# Pairing a minibinder with the strand edge of a peptidase domain

How do you hold on to the edge of a β-strand? Its backbone offers hydrogen bonds, but water can supply those too, so a partner also has to suit the surrounding side chains. On our target, a peptidase S24/S26A/S26B/S26C domain-containing protein, those are a mixture of hydrophobic, polar and positively charged groups.

Here is the target: MSDLDTPQEIFNTNCSTNSEPFALQNLGKYMIPEFSENCIVIIDPSMKIHNHAYTVVRYDMEIYFRQYIERGSRKFLICLNTQYDDIELKGEFTVVGCVIQQKQRKQKPLHYYHLNTSTKEMSFSASGTLKNNKEKQL

And here is our starting minibinder, 79 residues long: NSGKKRKIKIELKDKRGNDYIVDVEVDPGPPDEAWARIKKDGKVVETILLLLSPATEAKVKAQVKEMFKILIPDAQELQ

Predicted starting complex, target first:
């Protein structure tokens, strides 16, 4: 999984919560415009990290909600709000999970992963989309 | 870290009158990491992570109530 052999220790206090999705409120402006301040993101700890994924990562004794970006062999945690600095991952980090949905008051959820029911291929979209009939959303 | 975690319990109702117990455990930070498990009839139905600086009981309760309104169908609306 991780090339850094970092153990997954963030959620070791309750086995029933380690593999199940959880909600996190986005309280900052680091991830606008895709994730508005105060939106709720649904994090799936079982989703494997991949290039462009929206992730929650523990690195250097901190926890970050950012976009994970690979540039060659280098790995970054990117703020979508360009007013804030990116972080290069230069050591051990732990993936808490990936964002599969965004929720806001009085709005339909936005989905970031779509299963094509015919081909059974999973695809990621960096722009959240509404549920549709031709694909299954996570 | 010390491994000592503060615990907070919250009681909430939805619009249909269903009772929910929210058990919160706080790992000290910064930021404090508050893990809230919303339970109905003893079963966890939603899990929330709150990142707070600091995680006071008042802030935890307020934020859990806000997220409860979005995450739980028929949640009681606050004025």
């Amino acid at each position: 999984m991780s090339d850094l052999d970092t153990p997954q220790e963030i959620f070791n206090t309750n086995c029933s919560t380690n593999s199940e999705p959880f909600a996190l409120q986005n309280l900052g402006k680091y991830m606008i415009p895709e994730f508005s301040e105060n939106c709720i993101v649904i994090i799936d700890p079982s989703m494997k990290i991949h290039n462009h994924a929206y992730t929650v990562v523990r690195y250097d004794m901190e926890i970050y909600f950012r976009q994970y970006i690979e540039r060659g062999s280098r790995k970054f945690l990117i703020c979508l709000n360009t007013q804030y600095d990116d972080i290069e991952l230069k050591g051990e980090f732990t993936v808490v999970g990936c964002v599969i949905q965004q929720k806001q008051r009085k709005q339909k959820p936005l989905h970031y992963y779509h299963l094509n029911t015919s081909t059974k291929e999973m695809s990621f979209s960096a722009s959240g989309t509404l549920k549709n009939n031709k694909e299954k959303q996570l | 870290n010390s491994g000592k975690k503060r615990k907070i319990k919250i009681e909430l109702k939805d619009k249909r009158g269903n009772d929910y117990i929210v058990d919160v455990e706080v790992d000290p930070g910064p930021p404090d990491e508050a893990w809230a498990r919303i339970k109905k009839d003893g079963k966890v139905v939603e899990t929330i992570l709150l990142l707070l600086s600091p995680a006071t009981e008042a802030k935890v309760k307020a934020q859990v109530k806000e997220m409860f309104k979005i995450l739980i169908p028929d949640a009681q609306e606050l004025q």

Nothing here is measured in a lab: the structures are predicted, and each effect is judged by how the model scores the interface.

At the outset, T47 and L49 in the binder's fourth strand make backbone hydrogen bonds with target A23. Its third strand sets W35 against target F22 and E33 against target R58, while its helix lies across target Q25, I40 and R105. A script chooses the edits, always in the binder, and applies them to the best design so far, which we call the current lead.

## The binder's sheet and the helix beside it

We begin with T47A/K69Q/L71T. T47 rests on target F22; in the helix, K69 sits near the like-charged target R105, and L71 covers target A23 and I40. The variant scores far below the current lead. A47 keeps its contacts, but the binder shifts, and Q69 and T71 only graze the target. Lost leucine packing may contribute, though we cannot separate the edits.

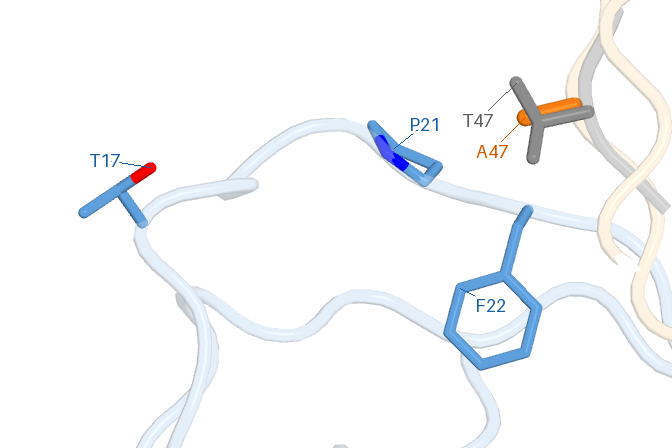
T47A beside target T17, P21 and F22, with the old side chain gray, the new one orange and target residues blue. Throughout, dashed lines are the polar contacts of just the one model drawn; the text follows the consensus of the predictions, so the two can differ.

R37E reverses a charge in the third strand, at a residue with no steady target contact. The predicted effect is strongly negative. The model can no longer place the binder confidently. Direct contacts don't explain this; perhaps the arginine supports the binder's own fold.

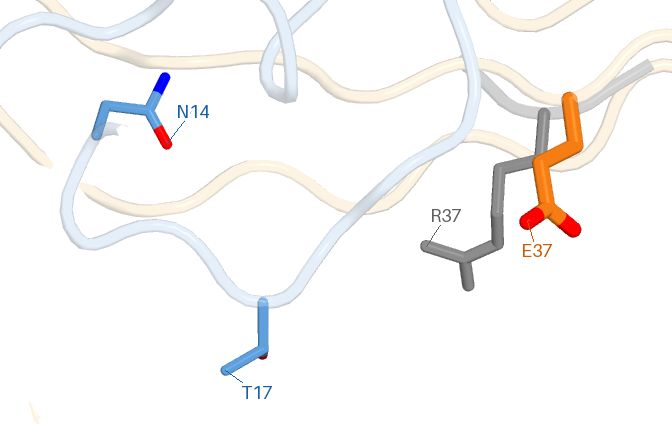
R37E, shown with target N14 and T17.

Now take L49M, where the leucine lies against target F22 and L24 and pairs with A23. It scores about level with the current lead, which we keep. Methionine preserves all those contacts, suggesting that a flexible hydrophobic chain can do the same job.

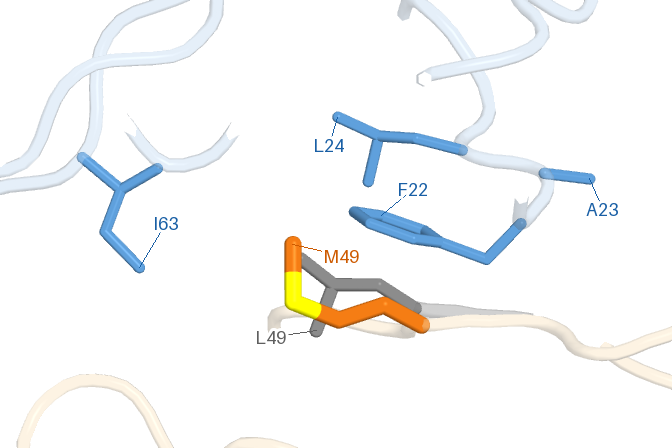
L49M among target F22, A23, L24 and I63.

In K5R/L51S/E77Q, only L51, in the fourth strand, starts with steady contacts, to target L24 and I63. This variant scores far lower. No reliable pose emerges, possibly because a small polar serine cannot cover that hydrophobic pair, although the other edits may matter too.

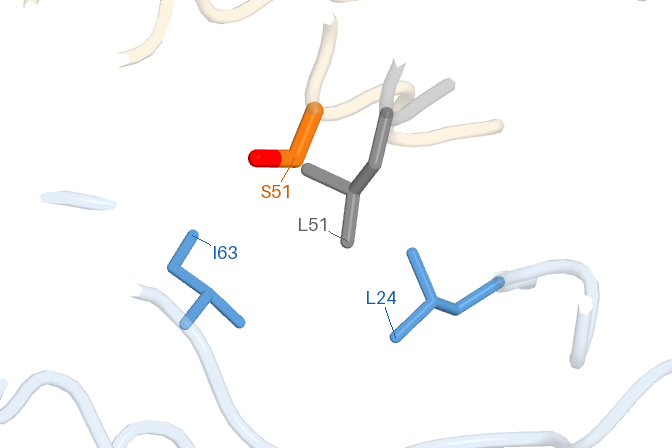
L51S next to target L24 and I63.

E33K/L51F/M67V changes that same leucine, the glutamate bridging to target R58, and a helix methionine spanning target A23, L24, Q25 and I40. Here the predicted effect is negative. In a shifted pose, K33 trades the salt bridge for contact with target P7, and F51 keeps its partners. V67 reaches only target Q25 and I40; binder L71 loses target I40, while K69 settles against target R105. Charge reversal and thinner helix packing are both plausible costs.

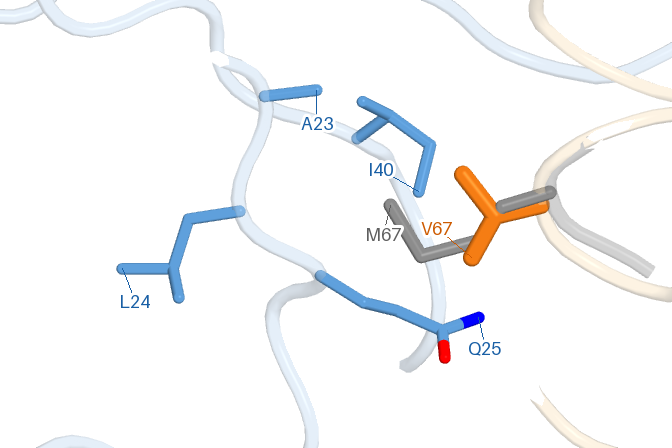
M67V facing target A23, L24, Q25 and I40.

## Around the backbone pairing

K5R/E33D/I48K combines a loop edit away from the interface, a shorter partner for target R58, and a charge where I48 brushes target A23. The result falls far below the current lead, with no dependable pose. Aspartate might not reach the arginine, or lysine might support the strand less well than isoleucine.

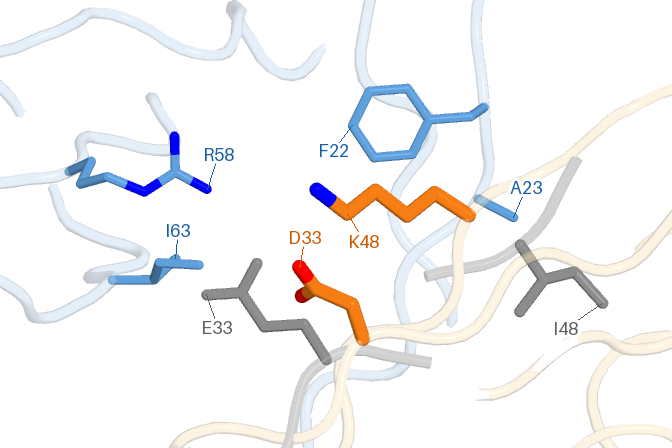
I48K/E33D with target F22, A23, R58 and I63.

What about E46A/T47E/M67F? E46 has no steady partner, T47 meets target F22 and A23, and M67 lies between target L24 and I40. The predicted effect is large and negative. The binder's placement becomes uncertain, so we can only suspect an unwelcome charge beside target F22, or a rigid ring crowding the helix contact.

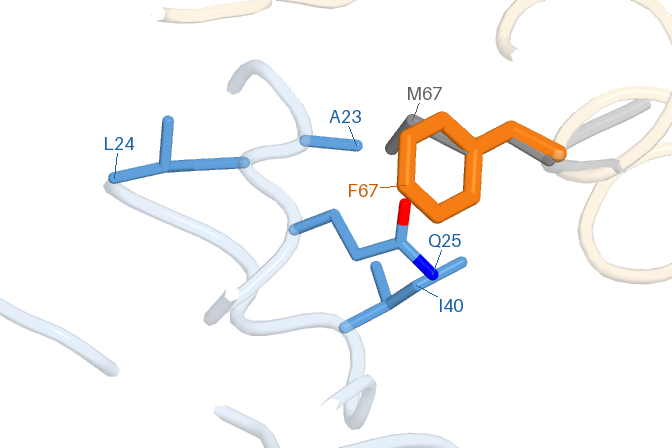
M67F, laid onto the earlier design's pose, with target A23, L24, Q25 and I40.

K5L/T47E/E77W edits the threonine on target F22 again, along with two residues lacking steady contacts. It scores far below the current lead and yields no trustworthy pose. The shared T47E draws suspicion, since burying a carboxylate is costly, but neither variant isolates it.

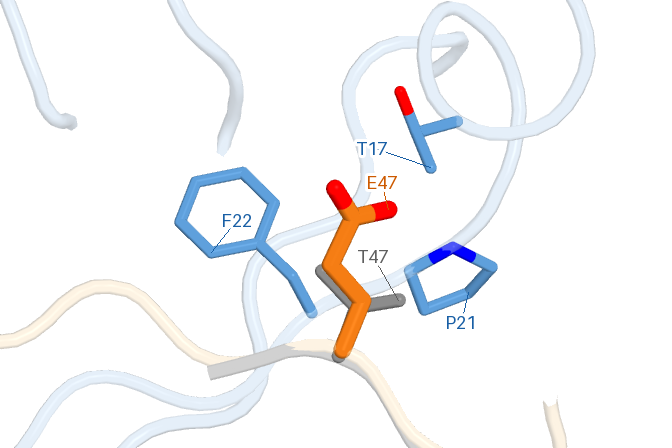
T47E, overlaid on the earlier design's pose, near target T17, P21 and F22.

I48R/L49I/I70D involves both strand and helix. I48 skims target A23, L49 lies on target F22 and L24, and I70 nestles among target I40, K103, Q104 and R105. We get a sharply negative predicted effect, and the model cannot settle on a pose. Aspartate might seem suited to those basic neighbors, but their long carbon chains, together with target I40, may call for hydrophobic packing. The strand edits could also contribute.

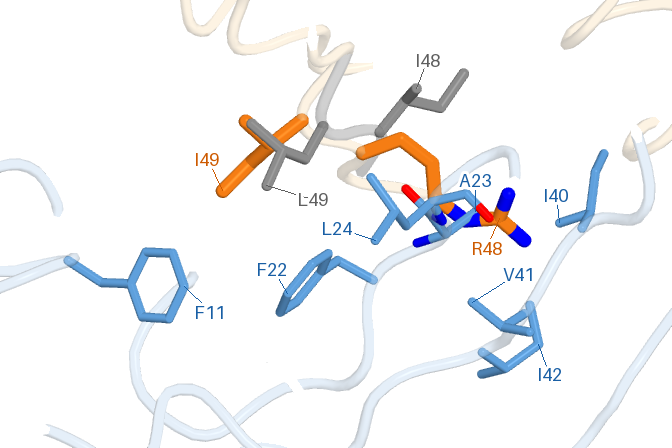
L49I/I48R, placed on the earlier design's pose, with target residues including F22, A23, L24 and I40.

## The helix face and its neighbors

L71M alters only the helix leucine covering target A23 and I40. The predicted effect is neutral, and the starting design remains the current lead. Methionine reaches both partners, presumably because it resembles leucine in size and hydrophobicity.

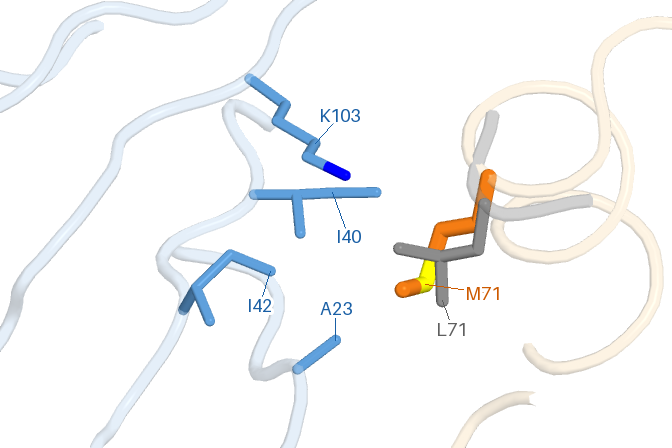
L71M amid target A23, I40, I42 and K103.

Next comes K69Q alone, replacing the lysine near target R105. This variant scores above the current lead and takes its place. Q69 makes only glancing contact with the arginine, and binder E66 gains a hydrogen bond to target Q25. Relief of charge repulsion is the likely reason. Our opening variant's drop therefore seems to involve T47A, L71T or both.

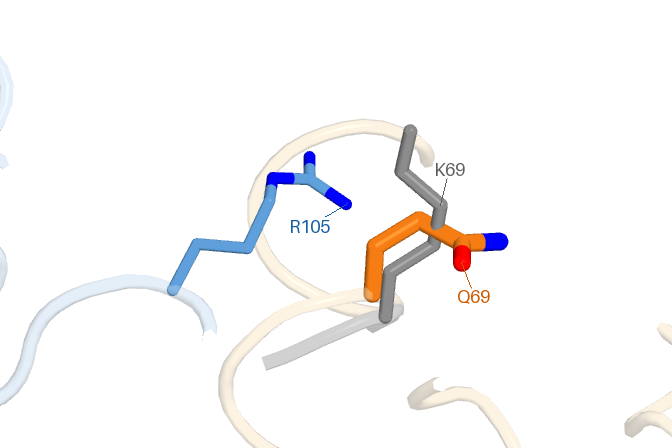
K69Q alongside target R105.

Carrying K69Q forward, we try L49I/E77D/Q79L. L49 contacts target F22, A23 and L24, E77 grazes target K106, and Q79 has no steady partner. The variant scores far lower. I49 keeps the backbone pairing and target F22 but loses L24; the pose moves, and binder W35 comes away from target F22. Isoleucine branches close to the backbone and may fit awkwardly here, though it is not tested alone.

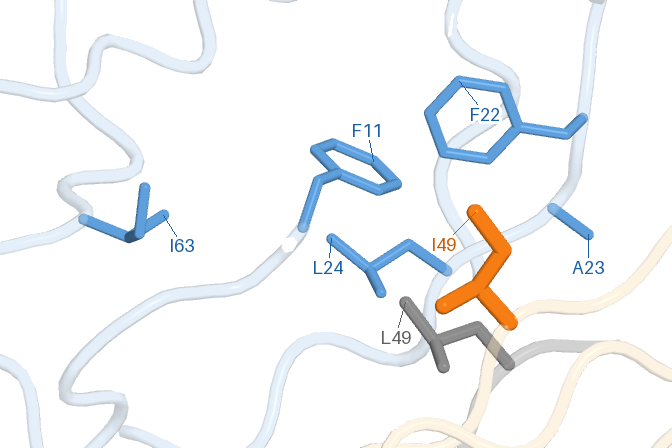
L49I with target F11, F22, A23, L24 and I63.

E33Y/M67A/L71F replaces the salt bridge partner of target R58 and two helix residues that share target A23 and I40. Its predicted effect is strongly negative. Y33 finds target F11 and I63, and F71 adds target I42, but A67 scarcely reaches target I40 and E66 loses its hydrogen bond. The displaced binder also brings P30, P31 and I48 against target M61, E62 and A23, respectively. Apparently this new packing cannot make up for what is lost.

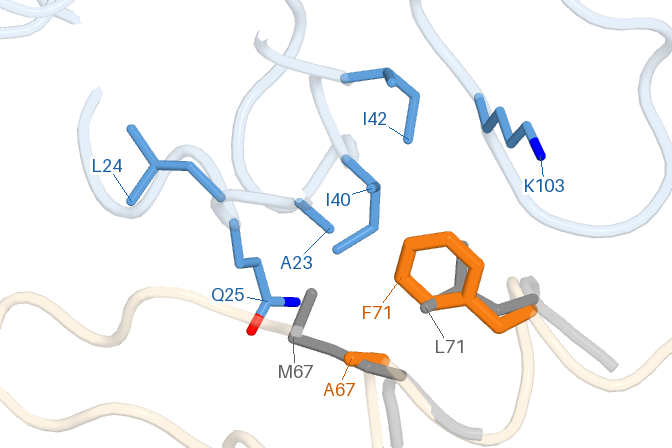
L71F/M67A opposite target A23, L24, Q25, I40, I42 and K103.

## The patch at target L24 and I63

L51N puts an amide in place of the leucine on target L24 and I63. It scores below the current lead. Asparagine only skims target L24, L27 and I63. Because the two side chains are broadly similar in shape, this single edit suggests that hydrophobic character matters here.

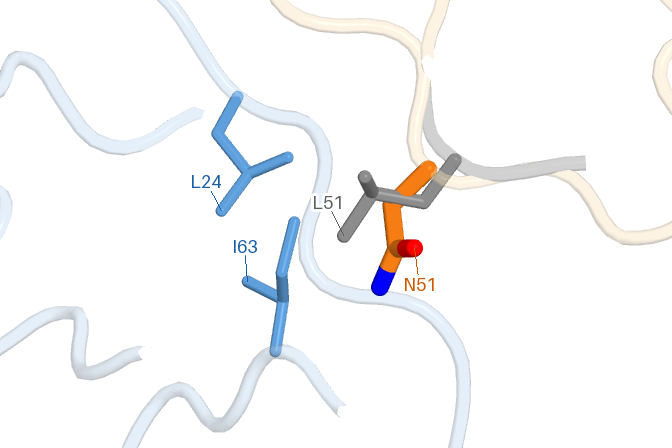
L51N beside target L24 and I63.

In P31N/L51Y/Q79K, the same leucine changes together with a loop proline touching target I63 and the free terminal glutamine. The predicted effect is negative. Y51 retains both partners and K79 brushes target K106, but N31 has no steady contact. Losing the proline's packing or rigidity could be responsible, as could tyrosine's bulk.

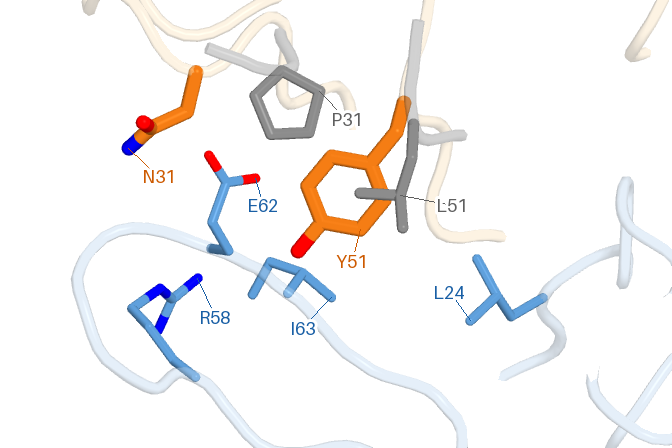
L51Y/P31N near target L24, R58, E62 and I63.

L49F brings a ring to the strand position lying on target F22 and L24. The score is essentially unchanged, so the current lead stays. F49 keeps the backbone pairing and target F22, but exchanges target L24 for I63. As the binder shifts, its L51 also leaves target L24. Gains and losses seem to cancel.

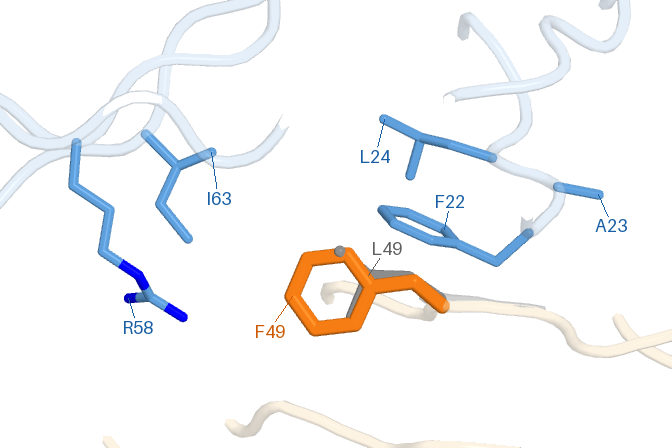
L49F among target F22, A23, L24, R58 and I63.

## The polar rim and positions around it

Q63I replaces the helix glutamine that hydrogen bonds to target Q25. The variant scores below the current lead. The new isoleucine hardly meets that residue, and its side chain cannot hydrogen bond, which probably explains the drop.

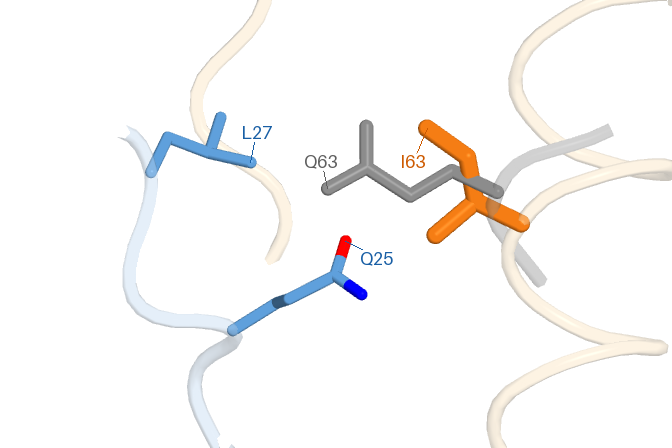
Binder edit Q63I with target Q25 and L27.

V26I adds a carbon in the second strand, where valine has no steady target contact. There is no appreciable predicted effect, and the edit is not kept. Isoleucine also stays clear of the target, and the fold presumably accommodates it.

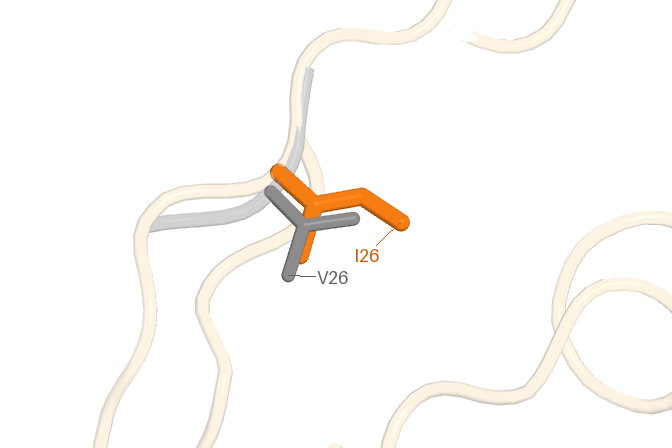
V26I, with no target residue close enough to draw.

L49F/K65E/P73N revisits the leucine on target F22 and L24 and changes two helix residues without steady contacts. The predicted effect is positive, making this the current lead. The pose shifts, F49 again meets target F22 and I63, and L51 again leaves target L24. Neither E65 nor N73 engages the target, yet binder Q69 and D74 now rest against target R105, with D74 forming a salt bridge. Since L49F alone is neutral, the helix edits probably contribute. Removing proline may let the helix reposition, and glutamate may suit the site's positive charge, but neither edit is isolated.

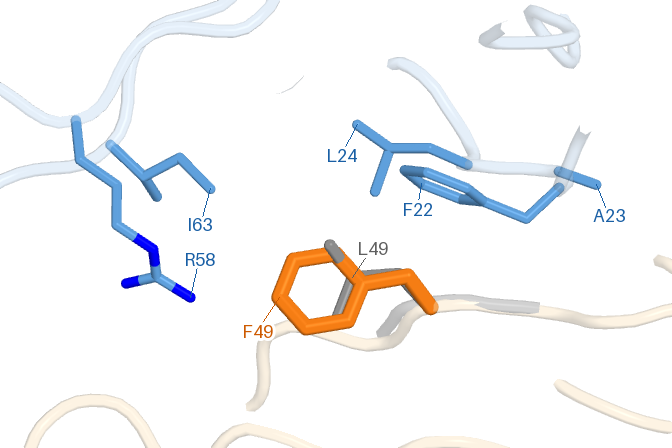
L49F in the combined variant, with target F22, A23, L24, R58 and I63.

## What this target wants from a binder

The best design overall carries L49F/K65E/K69Q/P73N and scores far above the start, with a confidently predicted interface.

Its sequence is: NSGKKRKIKIELKDKRGNDYIVDVEVDPGPPDEAWARIKKDGKVVETIFLLLSPATEAKVKAQVEEMFQILINDAQELQ

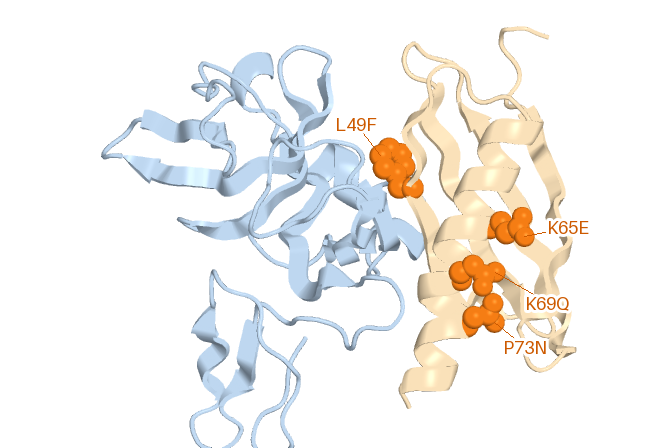
The whole final complex, with the target pale blue, the binder pale orange and side chains that differ from the start as orange spheres.

The predictions favor a strand paired with target A23 through binder positions 47 and 49, with T47 and W35 against target F22. Position 49 accepts leucine, methionine or phenylalanine, whereas isoleucine appears only in variants scoring far lower. Position 51 does best with leucine, which ends up on target I63. Asparagine there lowers the score by itself, and serine and aromatic rings appear only in lower-scoring combinations.

On the helix, they favor substantial hydrophobic side chains around target I40: M67, I70, and leucine or methionine at 71. Every variant that shrinks these or makes them polar scores lower, although always alongside other edits.

Around that core, they favor matched polar partners: binder E33 for target R58, binder Q63 and E66 for target Q25, and neutral Q69 and acidic D74 for target R105. D74 also hydrogen bonds to the backbone of target K106, while binder L78 lies along target K106 to K108. The predictions argue against a lysine facing target R105, against giving up the binder's Q63 hydrogen bond and, less certainly, against glutamate at 47. They also argue against reversing the charge of binder R37, a reminder that a residue can matter without any steady contact with the target.